Mutating an antibody Fv against a KEOPS complex subunit

The target is a KEOPS complex subunit from Candidatus Verstraetearchaeota.

Target sequence: MLAEILIRRDYPSSSVAESIKNSLQPDNIDVPVGTTIELILDKTSLLIKVSSKDDIASFLRTVDDLLTCLQAAETTLHELGLETPTRPSDD

Starting Fv, with each chain numbered sequentially: VH: QVQLLESGGKLVKPGGSLRLSCAASGFTFSDYSMIWIRQAPGKGLEWISYINSDGSLKIYADSLMGRFTISRDNAKNSLYLQMNSLRTEDTAVYYCARVLLRGSGKYPQIAILRHWGQGTLVTVSS VL: DIVMTQSPLSLPVTPGEPASISCRSSQSLLHDGRYQALEWYLQKPGQSPQLLIYLASKRASGVPDRFSGSGSGTDFTLKISRVEAEDAGVYYCMQSLTFPLTFGGGTKVEIK

All structures and effects described here come from comparing computed models, and none is measured.

The first round combines heavy L57Y with light F99Y. Heavy Leu57, in CDR-H2, rests against target Ile5 and Phe59, while light Phe99, in CDR-L3, grazes target Met1 and Ile56. The mutations are predicted to compromise affinity severely. The variant cannot be placed reliably on the target. Both changes bring a hydroxyl to a nonpolar surface, where burying it may be costly.

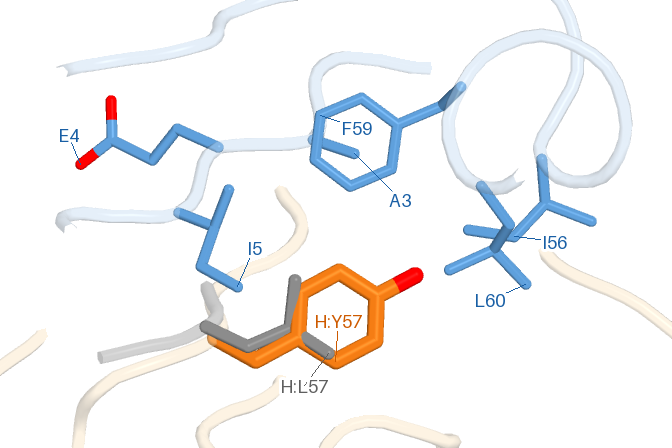
Heavy L57Y near target Ile5 and Phe59, with the old side chain gray, the new one orange and target residues blue. These views use one predicted model apiece and draw its polar contacts as dashes; the description keeps to bonds found in a majority of the models.

The next round makes heavy L57I and I59G with light F99Y. Heavy Ile59, the newly tested site, lies against target Met1, Ala3 and Ile56. In the model, these changes render the binder far less sticky. No dependable pose emerges. Glycine removes a hydrophobic side chain and loosens the backbone, a plausible cause, although the other mutations may contribute.

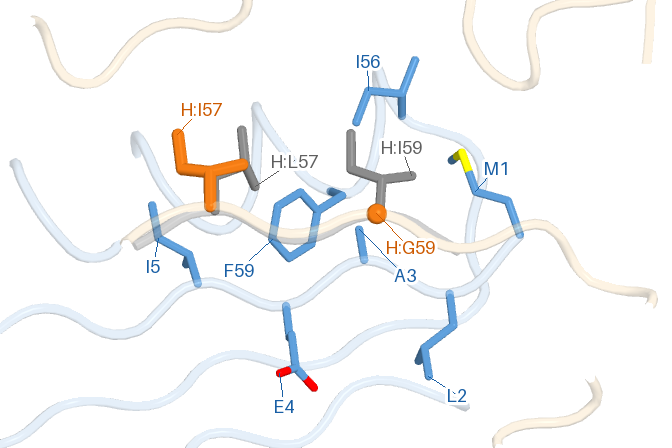
Heavy I59G and L57I laid onto the incumbent's pose, near target Ala3, Ile5, Ile56 and Phe59.

Heavy S56I and I59K follow, replacing that same isoleucine and a serine whose backbone hydrogen-bonds to the backbone of target Leu6. Predicted affinity goes down sharply. The binding mode is again uncertain. Lysine would carry a charge into the nonpolar patch around target Ala3 and Ile56, which probably suits it poorly.

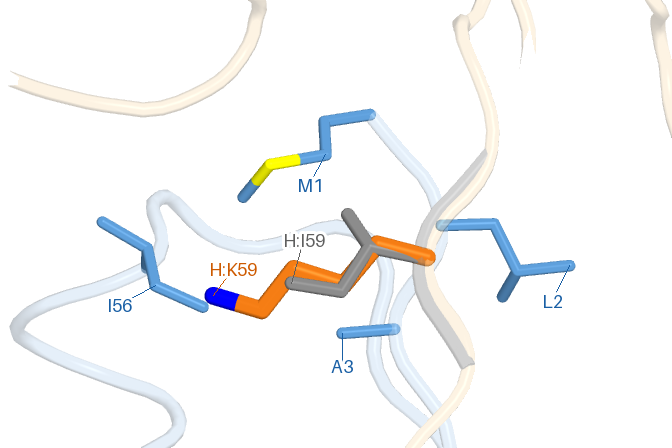
Heavy I59K laid onto the incumbent's pose, near target Met1, Ala3 and Ile56.

Round four joins heavy L57F to K106L and Y107F in CDR-H3, where Lys106 forms a salt bridge with target Asp64 and Tyr107 leans on target Leu60. Once these are made, the binder is expected to grip about as tightly as the incumbent, which is retained. Heavy Phe57 keeps the leucine's partners and adds target Glu4 and Ile56, heavy Leu106 reaches target Ile5, and heavy Phe107 still meets target Leu60. New packing may offset the lost salt bridge. Position 57 can apparently hold a ring, which casts suspicion on the hydroxyls of round one.

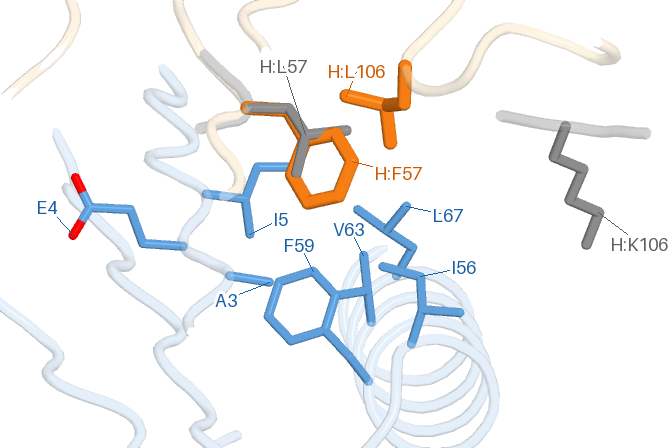
Heavy L57F and K106L among target Ile5, Ile56, Phe59 and Leu67.

Round five tests heavy L57R and Y107F with light P100L, replacing the contacts at heavy 57 and 107 and a proline that brushes target Met1. From what the model says, the set likely diminishes binding greatly. No pose can be trusted. Since Y107F was tolerated in the preceding combination, a charge beside target Ile5 and Phe59 is the likelier problem, though P100L is not cleared.

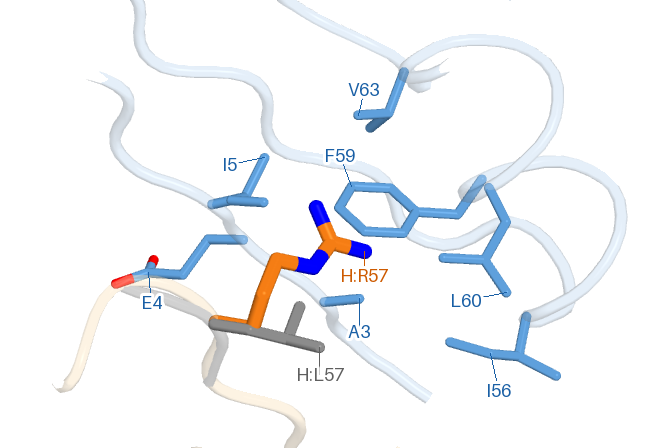
Heavy L57R laid onto the incumbent's pose, near target Ile5, Phe59 and Leu60.

Heavy L57D and Y107L come next, with light F99S, at three sites that touch target Ile5 and Phe59, Leu60, and Met1 and Ile56, respectively. The mutations heavily compromise predicted affinity. The model settles on no clear complex. Aspartate is costly to strip of water on a nonpolar surface, and two aromatic rings are lost at the same time.

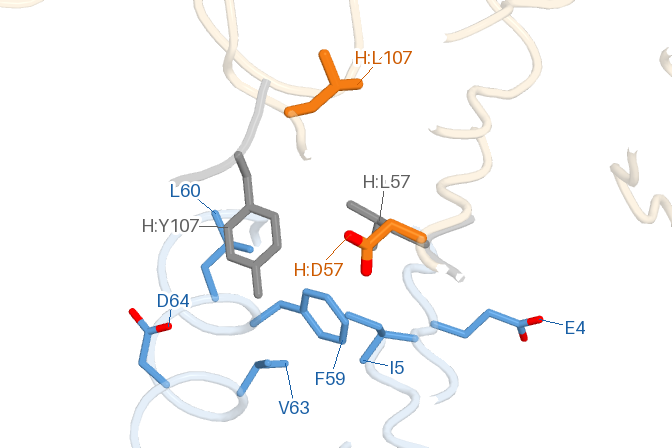
Heavy L57D and Y107L laid onto the incumbent's pose, near target Ile5, Phe59, Leu60 and Asp64.

Round seven pairs heavy K106L, at the salt bridge to target Asp64, with light F99Y, at the faint contact with target Met1 and Ile56. The pair renders the modelled binder about as sticky as before, and the incumbent stays. Heavy Leu106 meets target Ile5, Ile7 and Leu67, heavy Tyr107 hydrogen-bonds to target Asp64, and light Tyr99 sits on target Ile56. However, heavy Ile59 leaves target Met1 and Ala3, and heavy Asp62 loses its hydrogen bond to the target Met1 backbone. These changes seem to cancel. Tolerance of F99Y here points to L57Y as the main liability in round one.

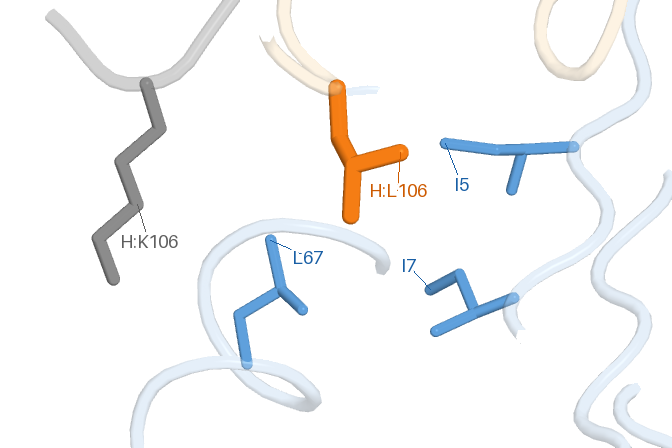
Heavy K106L near target Ile5, Ile7 and Leu67, with the old binder laid onto the new pose.

Round eight makes heavy I59L and Y107N with light P100S, where the old residues touch the target Ala3 patch, target Leu60 and, marginally, target Met1. Predicted affinity goes down. Heavy Leu59 and light Ser100 preserve their predecessors' contacts, but heavy Asn107 has no lasting partner, and the neighboring salt bridge disappears. Losing the ring at 107 is the most plausible explanation.

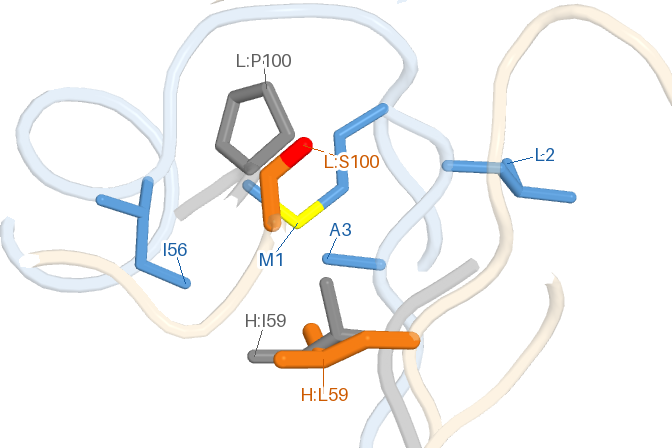
Heavy I59L and light P100S near target Met1, Ala3 and Ile56.

Round nine introduces heavy S56Q and Y107P with light F99W, at residues that meet the target's Leu6 backbone, Leu60, and Met1 and Ile56, respectively. Once these are made, the binder is predicted to grip more loosely than the incumbent. Heavy Gln56 keeps the backbone bond and light Trp99 lies against target Met1, but heavy Pro107 scarcely reaches target Leu60. This again suggests that position 107 needs a large side chain.

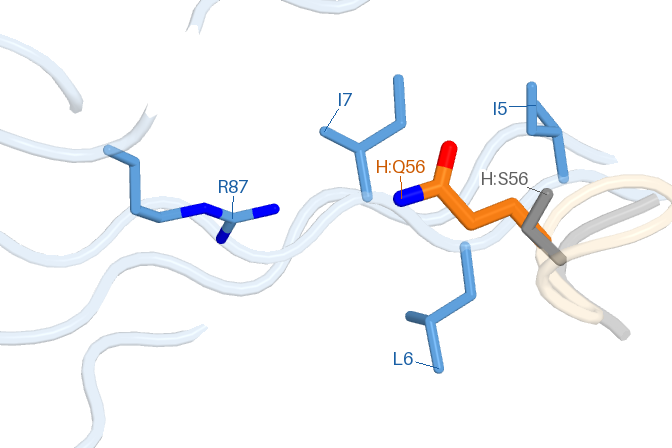
Heavy S56Q near target Ile5, Leu6 and Ile7.

Round ten confines itself to CDR-H3, with heavy L101T, S104K and K106L. Of the old residues, only Lys106 has a steady partner, target Asp64. According to the model, the set likely enhances binding, and all three mutations enter the new incumbent. Heavy Leu106 nestles against target Ile5 and Leu67, while heavy Tyr107 gains packing and a hydrogen bond with target Asp64. Heavy Thr101 and Lys104 make no steady contact. Because earlier combinations containing K106L were neutral, these two may help indirectly, perhaps by shaping the loop.

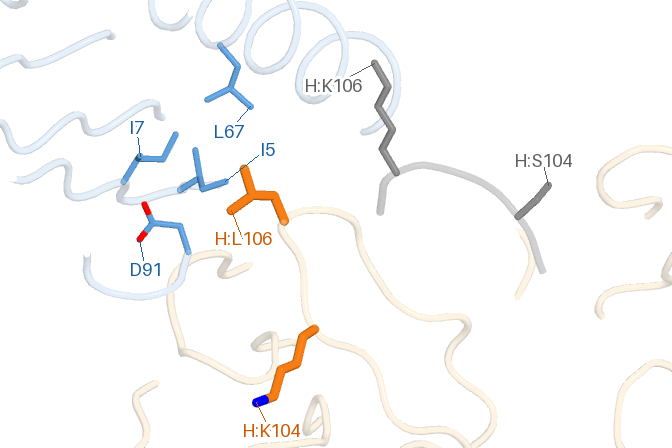
Heavy K106L and S104K near target Ile5, Ile7, Leu67 and Asp91, with the old binder laid onto the new pose.

Round eleven adds heavy S53P and A111R with light A60F, in CDR-H2, CDR-H3 and CDR-L2, at sites without steady target contact. The mutations are predicted to compromise affinity severely. The new residues also stay clear of the target, yet contacts shift elsewhere: among other changes, heavy Ile59 and Asp62 release target Met1, and heavy Tyr107 stops packing against target Asp64. Proline may distort CDR-H2, but the contacts do not explain so large a loss.

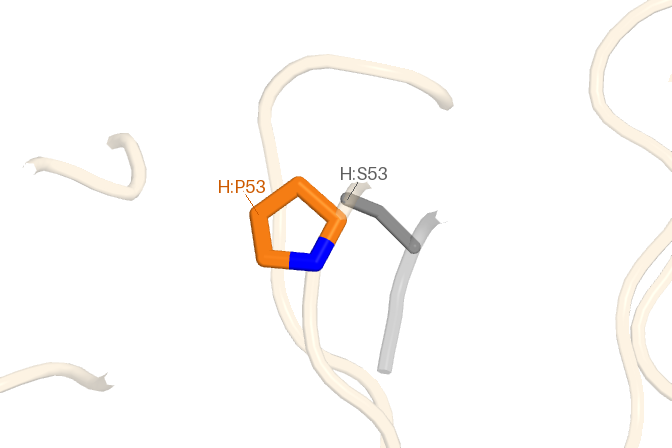
Heavy S53P, with no target residue close enough to be drawn.

Round twelve combines heavy P108D and A111R in CDR-H3. Pro108 rests on target Leu60, and Ala111 has no steady partner. Together they render the modelled binder stickier, and both are carried into the new incumbent. Neither new residue holds a contact, but the pose shifts. Heavy Leu57 and Ile59 now reach target Leu60, heavy Asp62 moves from target Met1 to Leu2, and heavy Leu106 leaves target Ile5 and lies against Val63 and Asp64. The gain may come from this reseating on the target helix, though neither mutation can be credited alone.

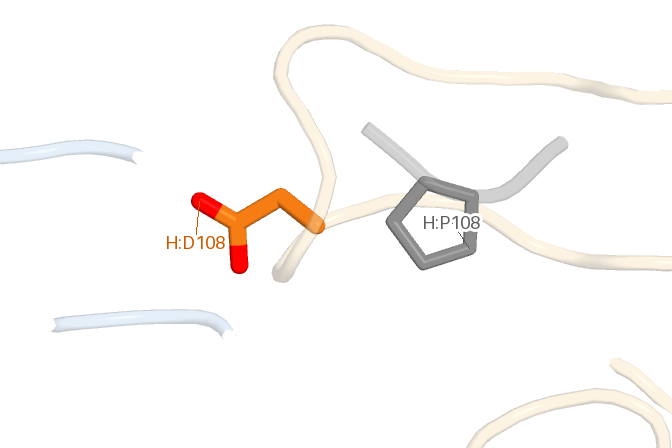
Heavy P108D, with the old binder laid onto the new pose and no target residue close enough to be drawn.

Round thirteen makes heavy S56H and L57P, where the serine bonds to the target Leu6 backbone and the leucine now touches target Ile5, Phe59 and Leu60. Predicted affinity goes down steeply. Heavy His56 contacts target Ile5 and Leu6 and still hydrogen-bonds to the latter's backbone, but heavy Pro57 misses target Leu60, and heavy Leu106 no longer packs against target Asp64. Proline is short and rigid, and may strain the pairing of CDR-H2 with the target strand.

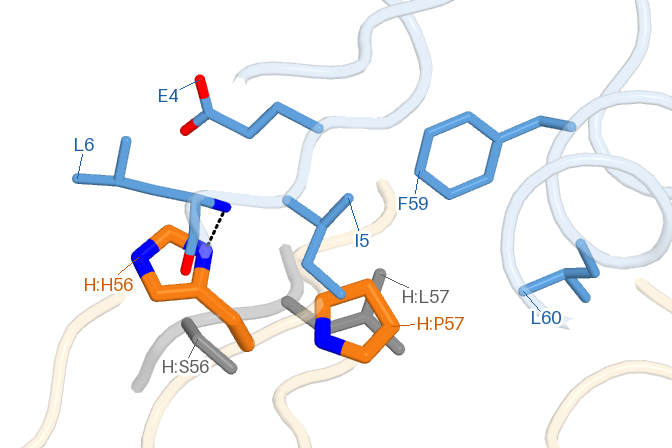
Heavy L57P and S56H near target Ile5, Leu6, Phe59 and Leu60.

Round fourteen tests heavy L57V and L106I with light F99Q. Heavy Leu57 holds the same three partners, heavy Leu106 meets target Val63 and Asp64, and light Phe99 now covers target Ile56 and Leu60. Once these are made, the binder is expected to grip far more loosely than the incumbent. No reliable pose is found. Beta-branched residues may fit the leucine sites poorly, and glutamine replaces a nonpolar ring with a polar amide.

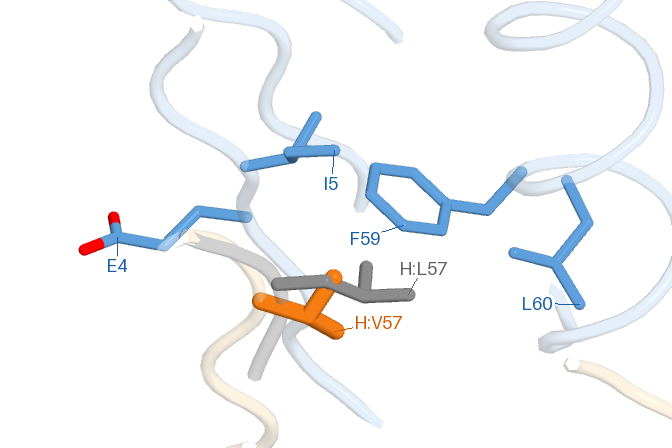
Heavy L57V near target Ile5, Phe59 and Leu60.

Round fifteen makes heavy L106P and D108N with light Q36N in CDR-L1. Only heavy Leu106 has steady contacts, packing against target Val63 and Asp64 and bonding to Asp64 through its backbone. From what the model says, the set likely diminishes binding greatly. Heavy Pro106 touches target Asp64 and Leu67 but has no amide hydrogen to donate. Heavy Asn108 takes up a backbone bond to target Asp64 and meets Leu60 and Arg61, while light Asn36 stays clear. Heavy Tyr107 moves toward target Ile5 and Val63, and heavy Leu57 and Ile59 lose target Leu60. The rearranged loop appears to undo the earlier reseating.

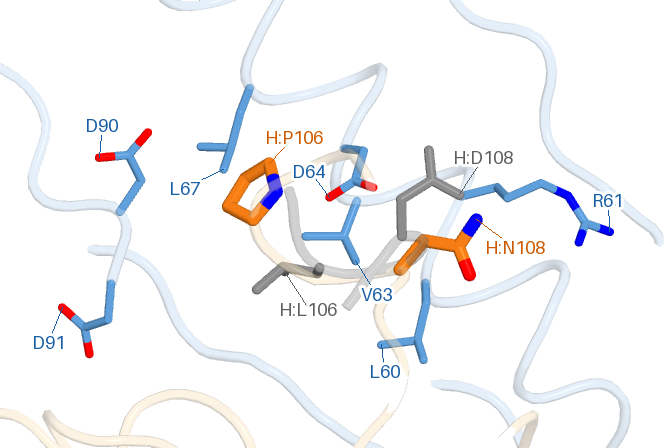
Heavy L106P and D108N near target Leu60, Arg61, Val63, Asp64 and Leu67.

The best design is therefore that of round twelve, carrying heavy L101T, S104K, K106L, P108D and A111R, with a confidently modelled interface and far better predicted binding than the start.

Final sequence: VH: QVQLLESGGKLVKPGGSLRLSCAASGFTFSDYSMIWIRQAPGKGLEWISYINSDGSLKIYADSLMGRFTISRDNAKNSLYLQMNSLRTEDTAVYYCARVLTRGKGLYDQIRILRHWGQGTLVTVSS VL: DIVMTQSPLSLPVTPGEPASISCRSSQSLLHDGRYQALEWYLQKPGQSPQLLIYLASKRASGVPDRFSGSGSGTDFTLKISRVEAEDAGVYYCMQSLTFPLTFGGGTKVEIK

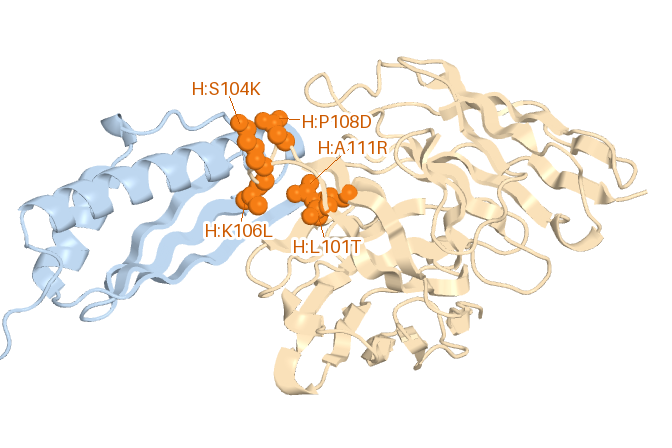
The whole final complex, with the target pale blue, the binder pale orange and side chains that differ from the start as orange spheres.

The predictions favor a binder that pairs with the target's first strand while covering the adjacent helix. Heavy Ser56, Lys58 and Tyr60 supply backbone hydrogen bonds to target Leu6, Glu4 and Leu2. Between them, heavy 57 calls for leucine, or possibly phenylalanine, against target Ile5, Phe59 and Leu60, and heavy 59 for an aliphatic side chain against target Ala3, Ile56 and Leu60. Light 99 adds an aromatic ring over target Ile56 and Leu60.

On the helix, the models favor leucine at heavy 106 and an aromatic residue at heavy 107, where tyrosine spans target Ala57, Leu60 and Arg61 and hydrogen-bonds to Arg61. Both backbones bond to target Asp64, so the original salt bridge appears dispensable, and CDR-H3 residues without direct contacts seem to matter as well. With the caution that mutations always came in combination, the predictions argue against charged, polar or beta-branched residues at heavy 57, glycine or lysine at heavy 59, loss of the ring at heavy 107, and new prolines in CDR-H2 or at heavy 106 and 107.